Client: The target is the phytocyanin domain of Arabidopsis thaliana early nodulin-like protein 8: TLYKVGDLDAWGIPIDAKVYSKWPKSHSFKIGDSLLFLYPPSEDSLIQVTPSNFKSCNTKDPILYMNDGNSLFNLTQNGTLYFTSANPGHCTKYQKLLVSVGT

The starting minibinder is: DLEEFADALRANLREMPKLYPMDVALALDPATGIVRASLVARDERGNVIERQDFSERVPSDESRERFRRWTEGTSAVMARKIRDAVIRARKAQ

Consultant: Every structure and change in binding here is a computed prediction, with no measurement behind it.

Client: Round one changes the binder's E to M at position 72, T to V at 74 and R to N at 80. Should I expect a boost in binding?

Consultant: No, expect a steep decline. Originally, these second-helix residues all meet the target: E72 hydrogen-bonds to its N70, T74 rests on its P40, and R80 lies against its D9 while bonding to its I13 backbone. The variant cannot be placed reliably. Losing polar bonds may matter, but no single substitution can be blamed. The starting design stays the reference, our best so far.

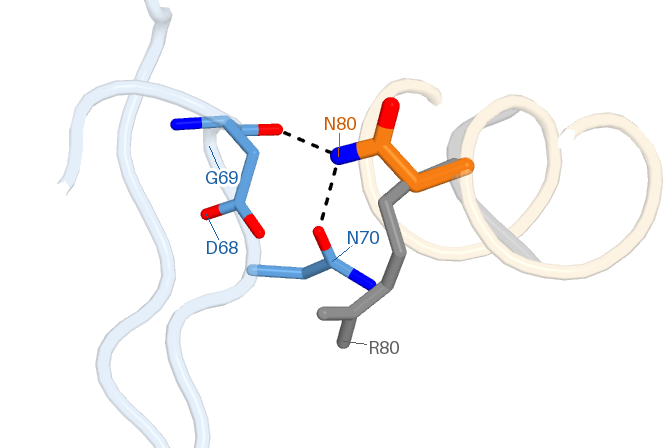
R to N at binder position 80 near target D68, G69 and N70, with the old binder overlaid on the new pose, the old side chain gray, the new orange and target residues blue. Dashes in these pictures mark polar contacts in a single prediction; the discussion ignores those that don't recur across predictions.

Client: Do S to T at position 38, R to Y at 69 and D to Y at 84 favour binding or disfavour it?

Consultant: They favour it in the model, and become the reference. On the second helix, Y84 replaces an acid close to target D9 with a ring that covers target P14 and I15, and it hydrogen-bonds to D9 and the I15 backbone. Binder Y69 gives up a salt bridge to target D68 but adds backbone bonding with target N70. Binder T38, on the second strand, has no lasting contact. The tyrosines plausibly help, though their shares are unresolved.

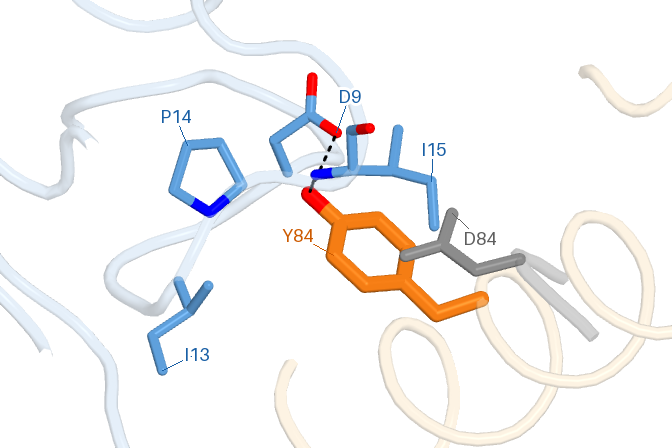
D to Y at binder position 84, with target D9, I13, P14 and I15.

Client: Choose one label for G to R at position 33: beneficial, detrimental or neutral.

Consultant: Beneficial, by prediction, so it is carried forward. Neither residue at this second-strand site holds onto the target, so contacts leave the gain unexplained.

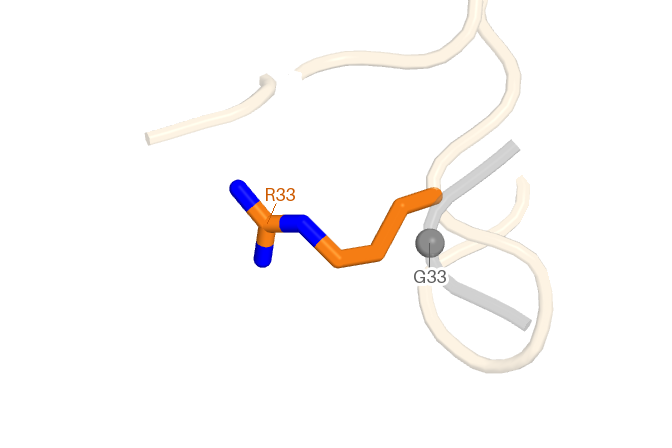
G to R at binder position 33, with the old binder overlaid on the new pose.

Client: Sort K to R at position 81 into a bin: stronger binder, weaker binder or no change.

Consultant: A much weaker binder is predicted, so lysine stays. Both second-helix residues form a salt bridge with target E43. However, binder Y69, W70 and Y84 lose their packing against target D68, P41 and P14 respectively, while the first helix gains contact with target L8. Arginine's bulkier tip may shift the fit.

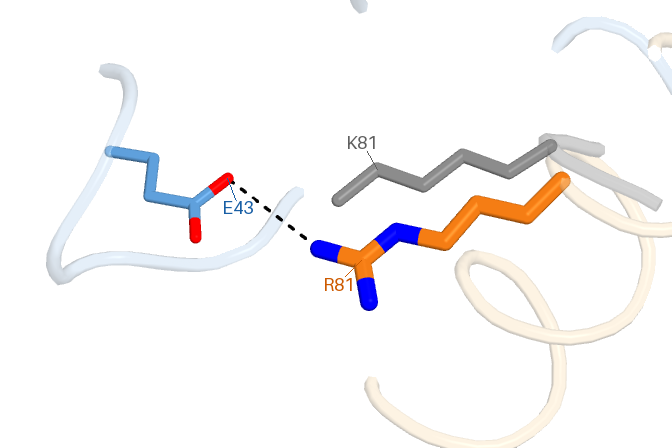
K to R at binder position 81, with target E43.

Client: Should I expect Y to H at position 20 and S to A at 75 to boost binding?

Consultant: No, expect a large decline, and the reference stands. Neither site, in a loop and the second helix respectively, steadily touches the target before or after. The effect looks indirect: binder W70 leaves target P41 and binder E72 loses its bond to target N70, despite new contacts at target L8.

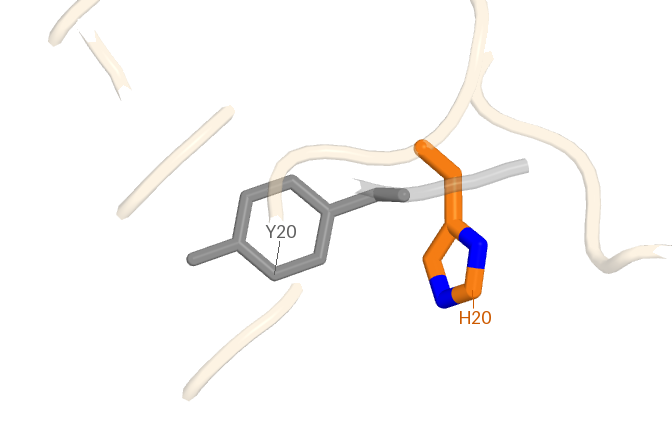
Y to H at binder position 20, with the old binder overlaid on the new pose.

Client: Do T to W at position 74, R to H at 80 and Y to I at 84 favour binding or disfavour it?

Consultant: They strongly disfavour predicted binding and are dropped. Binder T74 only grazes target Y39, P40 and P41, while binder R80 and Y84 hydrogen-bond to the target loop spanning D9 to I15. No dependable arrangement emerges for their replacements. Tryptophan might crowd the interface, histidine lacks arginine's reach, and isoleucine's side chain cannot hydrogen-bond.

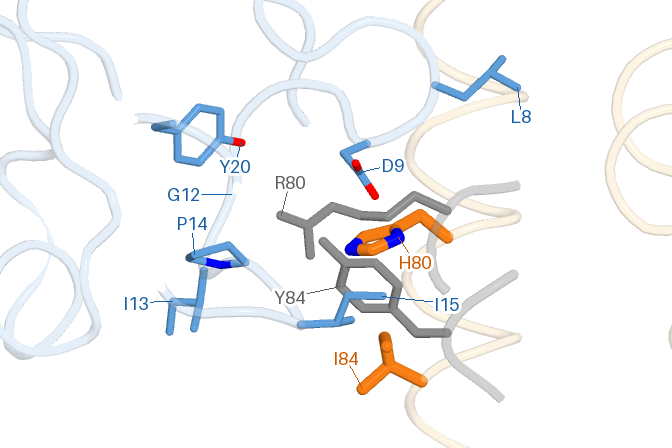
R to H at binder position 80 and Y to I at 84, with target residues including D9, G12, I13 and I15.

Client: Which label fits M to A at position 22, E to L at 62 and S to A at 75: beneficial, detrimental or neutral?

Consultant: Beneficial in the model, giving a new reference. The first two sit in loops and the third in the second helix, all without steady target contact in either form. Alanine may stabilise that helix, but it also features in round five's decline, so the cause stays open.

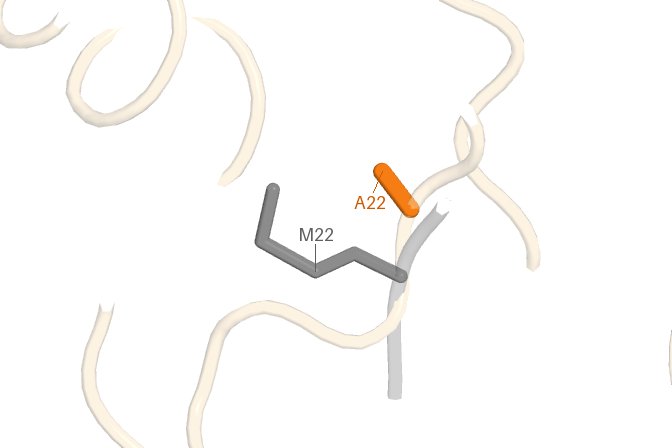
M to A at binder position 22.

Client: Where does Y to D at position 84 belong: stronger, weaker or no change?

Consultant: No real change is predicted, and the reference keeps tyrosine. Aspartate still touches target I15, but forfeits the hydrogen bonds and the contact with target P14, and puts a negative charge back beside target D9. Those tyrosine contacts are apparently dispensable in this background.

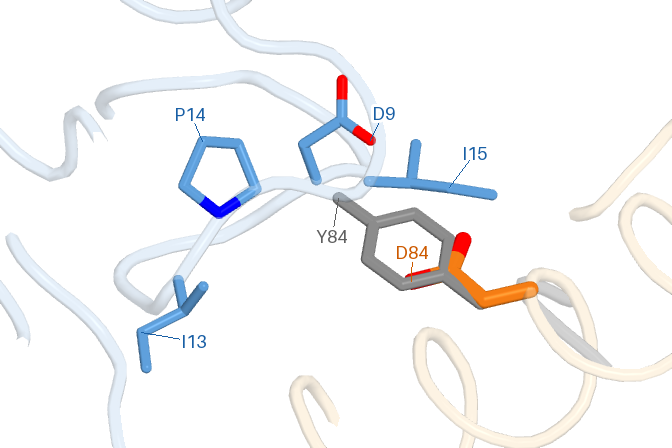
Y to D at binder position 84, with target D9, I13, P14 and I15.

Client: Should I expect a boost from Y to H at position 69, E to N at 72 and G to V at 73?

Consultant: No, expect a decline, so none is kept. Binder H69 hydrogen-bonds to target D68 and N70, where tyrosine rests, but binder N72 loses glutamate's bond to target N70. Binder V73 presses on target Y39, G69 and N70, a surface glycine only skims. Its bulk may prop the helix away, since binder W70 and T74 lose target P41 and P40.

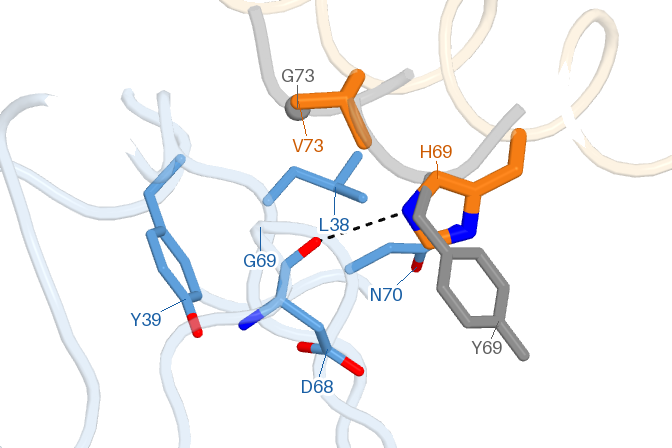
G to V at binder position 73 and Y to H at 69, with target L38, Y39, D68, G69 and N70.

Client: Do R to N at position 66, R to K at 83 and I to Y at 87 favour binding or disfavour it?

Consultant: They disfavour it, the model suggests, and the reference holds. Binder R66 and I87 originally lean on target D68 and I15, and binder R83 pairs with target D9. Afterwards the binder sits differently: its K83 and Y87 have no steady partner, and its N66 just brushes target K4, L36 and L38. Loosening both ends of the helix's contact surface may let it move.

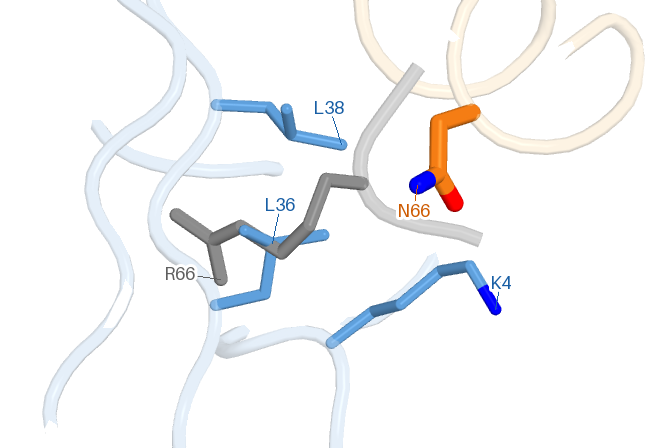
R to N at binder position 66 near target K4, L36 and L38, with the old binder overlaid on the new pose.

Client: Label Y to H at position 20, alone: beneficial, detrimental or neutral.

Consultant: Slightly beneficial, by prediction, and it joins the reference. Neither loop residue engages the target, so contacts offer no reason. The contrast with round five suggests that the surrounding sequence matters.

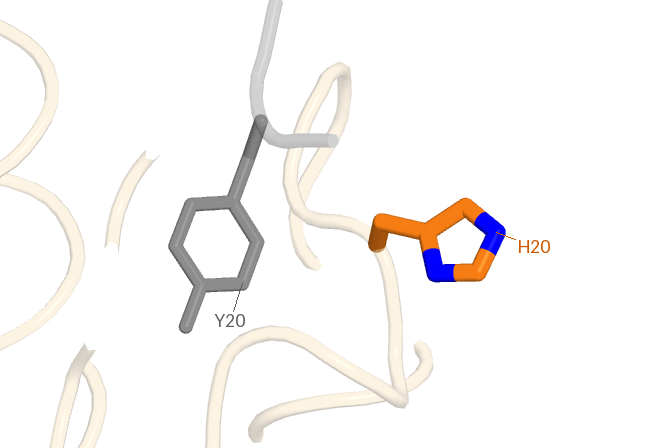
Y to H at binder position 20, with the old binder overlaid on the new pose.

Client: Sort R to N at position 33, R to E at 66 and K to A at 91: stronger, weaker or no change.

Consultant: No change is expected, so the reference stays. Binder position 66 loses a faint touch on target D68, while 33 and 91 have no steady partner either way. These positive charges seem unnecessary here.

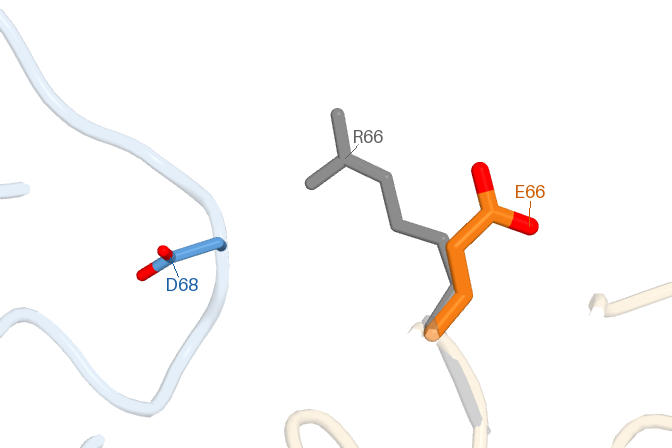
R to E at binder position 66, with target D68.

Client: Should I expect P to A at position 17, Y to R at 69 and Y to D at 84 to boost binding?

Consultant: No, expect a sharp decline, and the set is discarded. In the reference, first-helix P17 grazes target L8, binder Y69 covers target D68 and N70, and binder Y84 holds target D9, P14 and I15. The variant has no trustworthy placement. Since aspartate at 84 is tolerated alone, the other substitutions or the combination probably cause this.

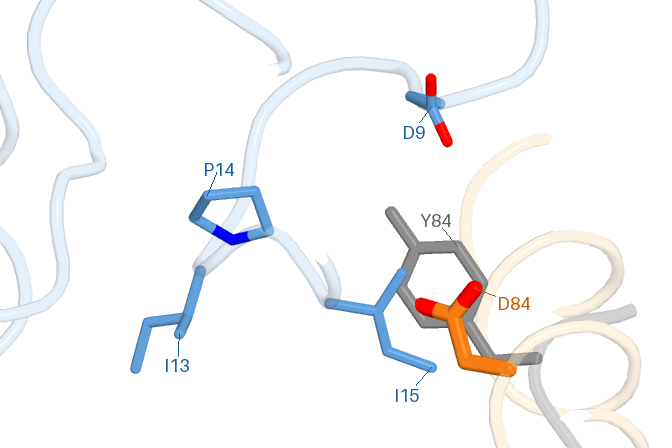
Y to D at binder position 84, with target D9, I13, P14 and I15.

Client: Does Y to R at position 69 by itself favour binding or disfavour it?

Consultant: Neither, it seems from the prediction, so tyrosine remains. Arginine also lies against target D68 and N70, and adds a salt bridge to D68. Each tyrosine thus appears replaceable singly. The previous round may reflect losing both, or the alanine at binder position 17.

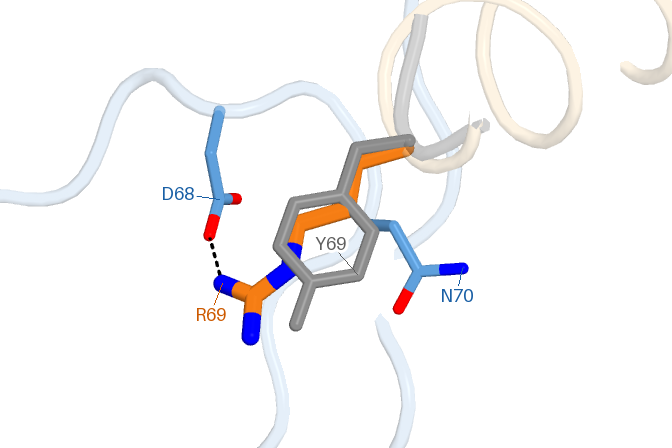
Y to R at binder position 69, with target D68 and N70.

Client: Are V to I at position 77 and Y to L at 84 beneficial, detrimental or neutral?

Consultant: Severely detrimental in the model, so neither is adopted. Binder V77 nestles against target P40, where an extra carbon might not fit, and leucine cannot reproduce binder Y84's hydrogen bonds to target D9 and I15. Both explanations are tentative, as the new complex is too uncertain to read.

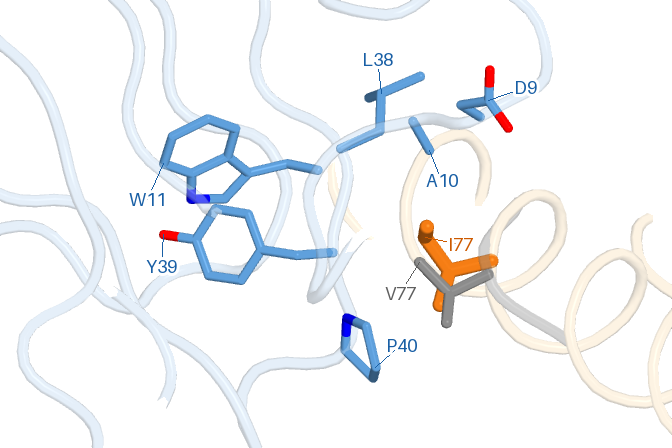
V to I at binder position 77, with target residues including W11, L38, Y39 and P40.

Client: Which bin takes P to Q at position 17 and R to E at 66: stronger, weaker or no change?

Consultant: A slightly stronger binder is predicted, and it becomes the reference. Glancing contacts with target L8 and D68 disappear, while binder R83 settles against L8. Removing proline might steady the first helix, though this round cannot separate the substitutions.

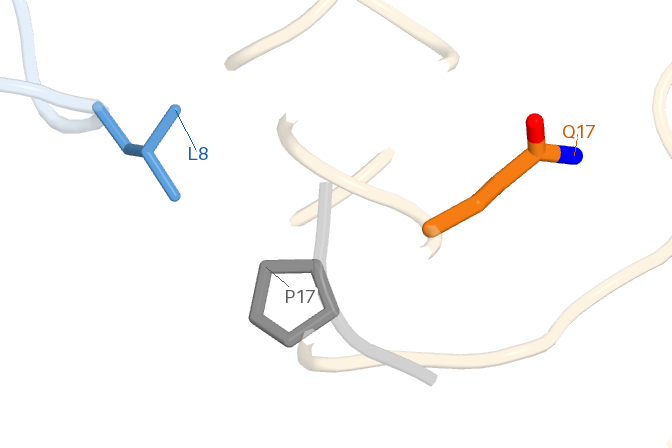
P to Q at binder position 17, with target L8.

Client: Should I expect W to M at position 70 to boost binding?

Consultant: No, expect a major decline, so tryptophan stays. Its broad ring rests on target P41, whereas methionine finds no steady partner. Binder Y69 moves from target D68 to P41, and binder E72 loses its bond to target N70. Aromatic faces often suit proline rings, and this pairing probably positions the helix.

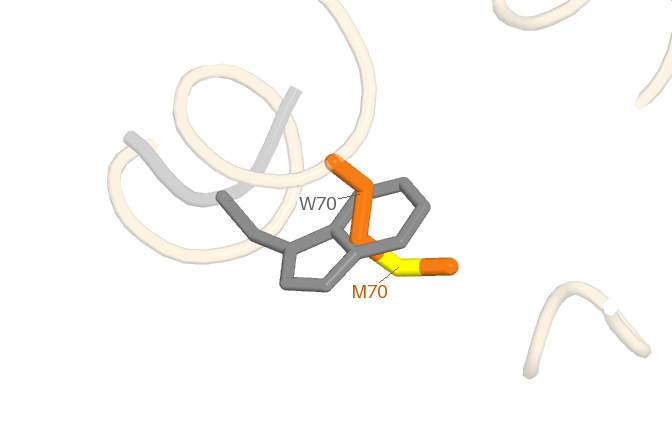
W to M at binder position 70, with the old binder overlaid on the new pose.

Client: On this reference, does K to R at position 81 favour binding or disfavour it?

Consultant: It again disfavours predicted binding and is left out. The salt bridge to target E43 survives, but binder T74 and Y84 lose their packing against target P40 and D9. Both rounds suggest that shape matters here even when charge is conserved.

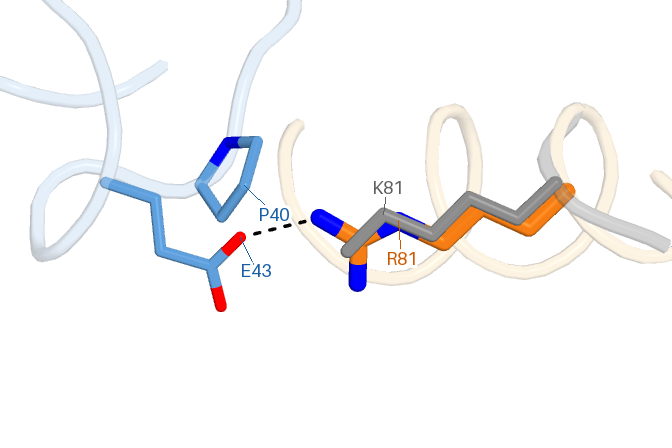
K to R at binder position 81, with target P40 and E43.

Client: Choose a label for M to W at position 16, A to I at 76 and R to W at 83: beneficial, detrimental or neutral.

Consultant: Detrimental, as modelled, leaving the reference unchanged. Binder W16 sits more fully on target L8 than methionine does, and binder I76 reaches target A10 as well as L38. But binder W83 loses arginine's contact with target L8 and its salt bridge to target D9. The added hydrophobic contact may not repay that loss.

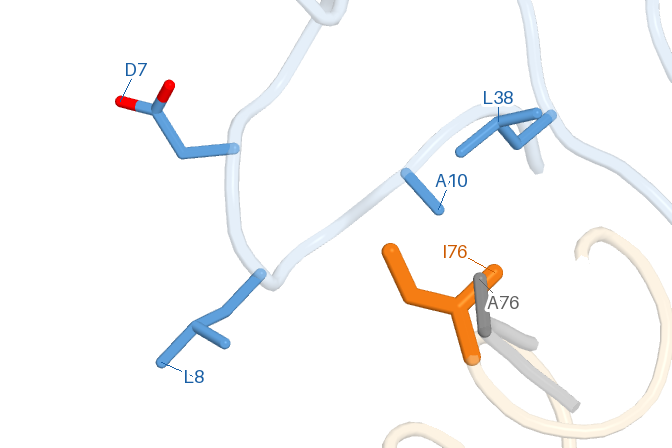
A to I at binder position 76, with target D7, L8, A10 and L38.

Client: Which design comes out best overall?

Consultant: The reference from round sixteen, with a confidently modelled interface and far better predicted binding than the start. It carries the new residues Q17, H20, A22, R33, T38, L62, E66, Y69, A75 and Y84: DLEEFADALRANLREMQKLHPADVALALDPATRIVRATLVARDERGNVIERQDFSERVPSDLSREEFRYWTEGTAAVMARKIRYAVIRARKAQ

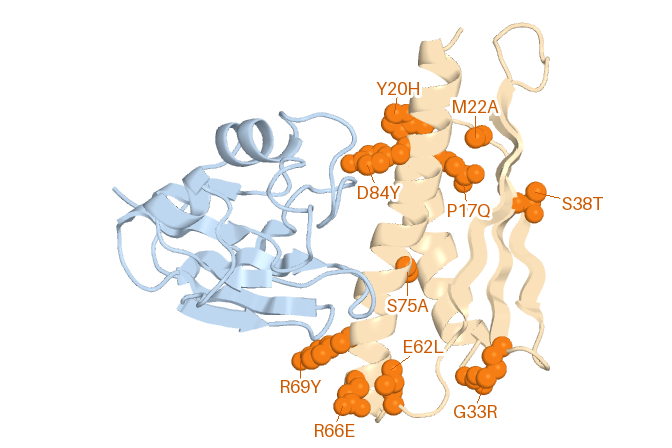
The final complex, with the target pale blue, the binder pale orange and side chains that differ from the start as orange spheres.

Client: What does this target want from a binder?

Consultant: The predictions favour a helix laid across its loops. The clearest preferences are binder W70's aromatic face on target P41 and binder K81's slender positive side chain beside target E43.

Grouped substitutions suggest, less firmly, keeping binder R80 and R83 around target D9, binder E72 bonded to target N70, and binder I87 on target I15. They also point to compact residues at binder 73, 74, 76 and 77, facing target L38 to P40. Tyrosines suit binder 69 and 84, offering both packing and polar groups, although either can revert alone.

Avoid methionine at binder 70 and arginine at 81, and be wary of adding bulk mid-helix or removing several hydrogen-bonding side chains together. Positions outside the interface also bring predicted gains, for reasons the contacts do not reveal.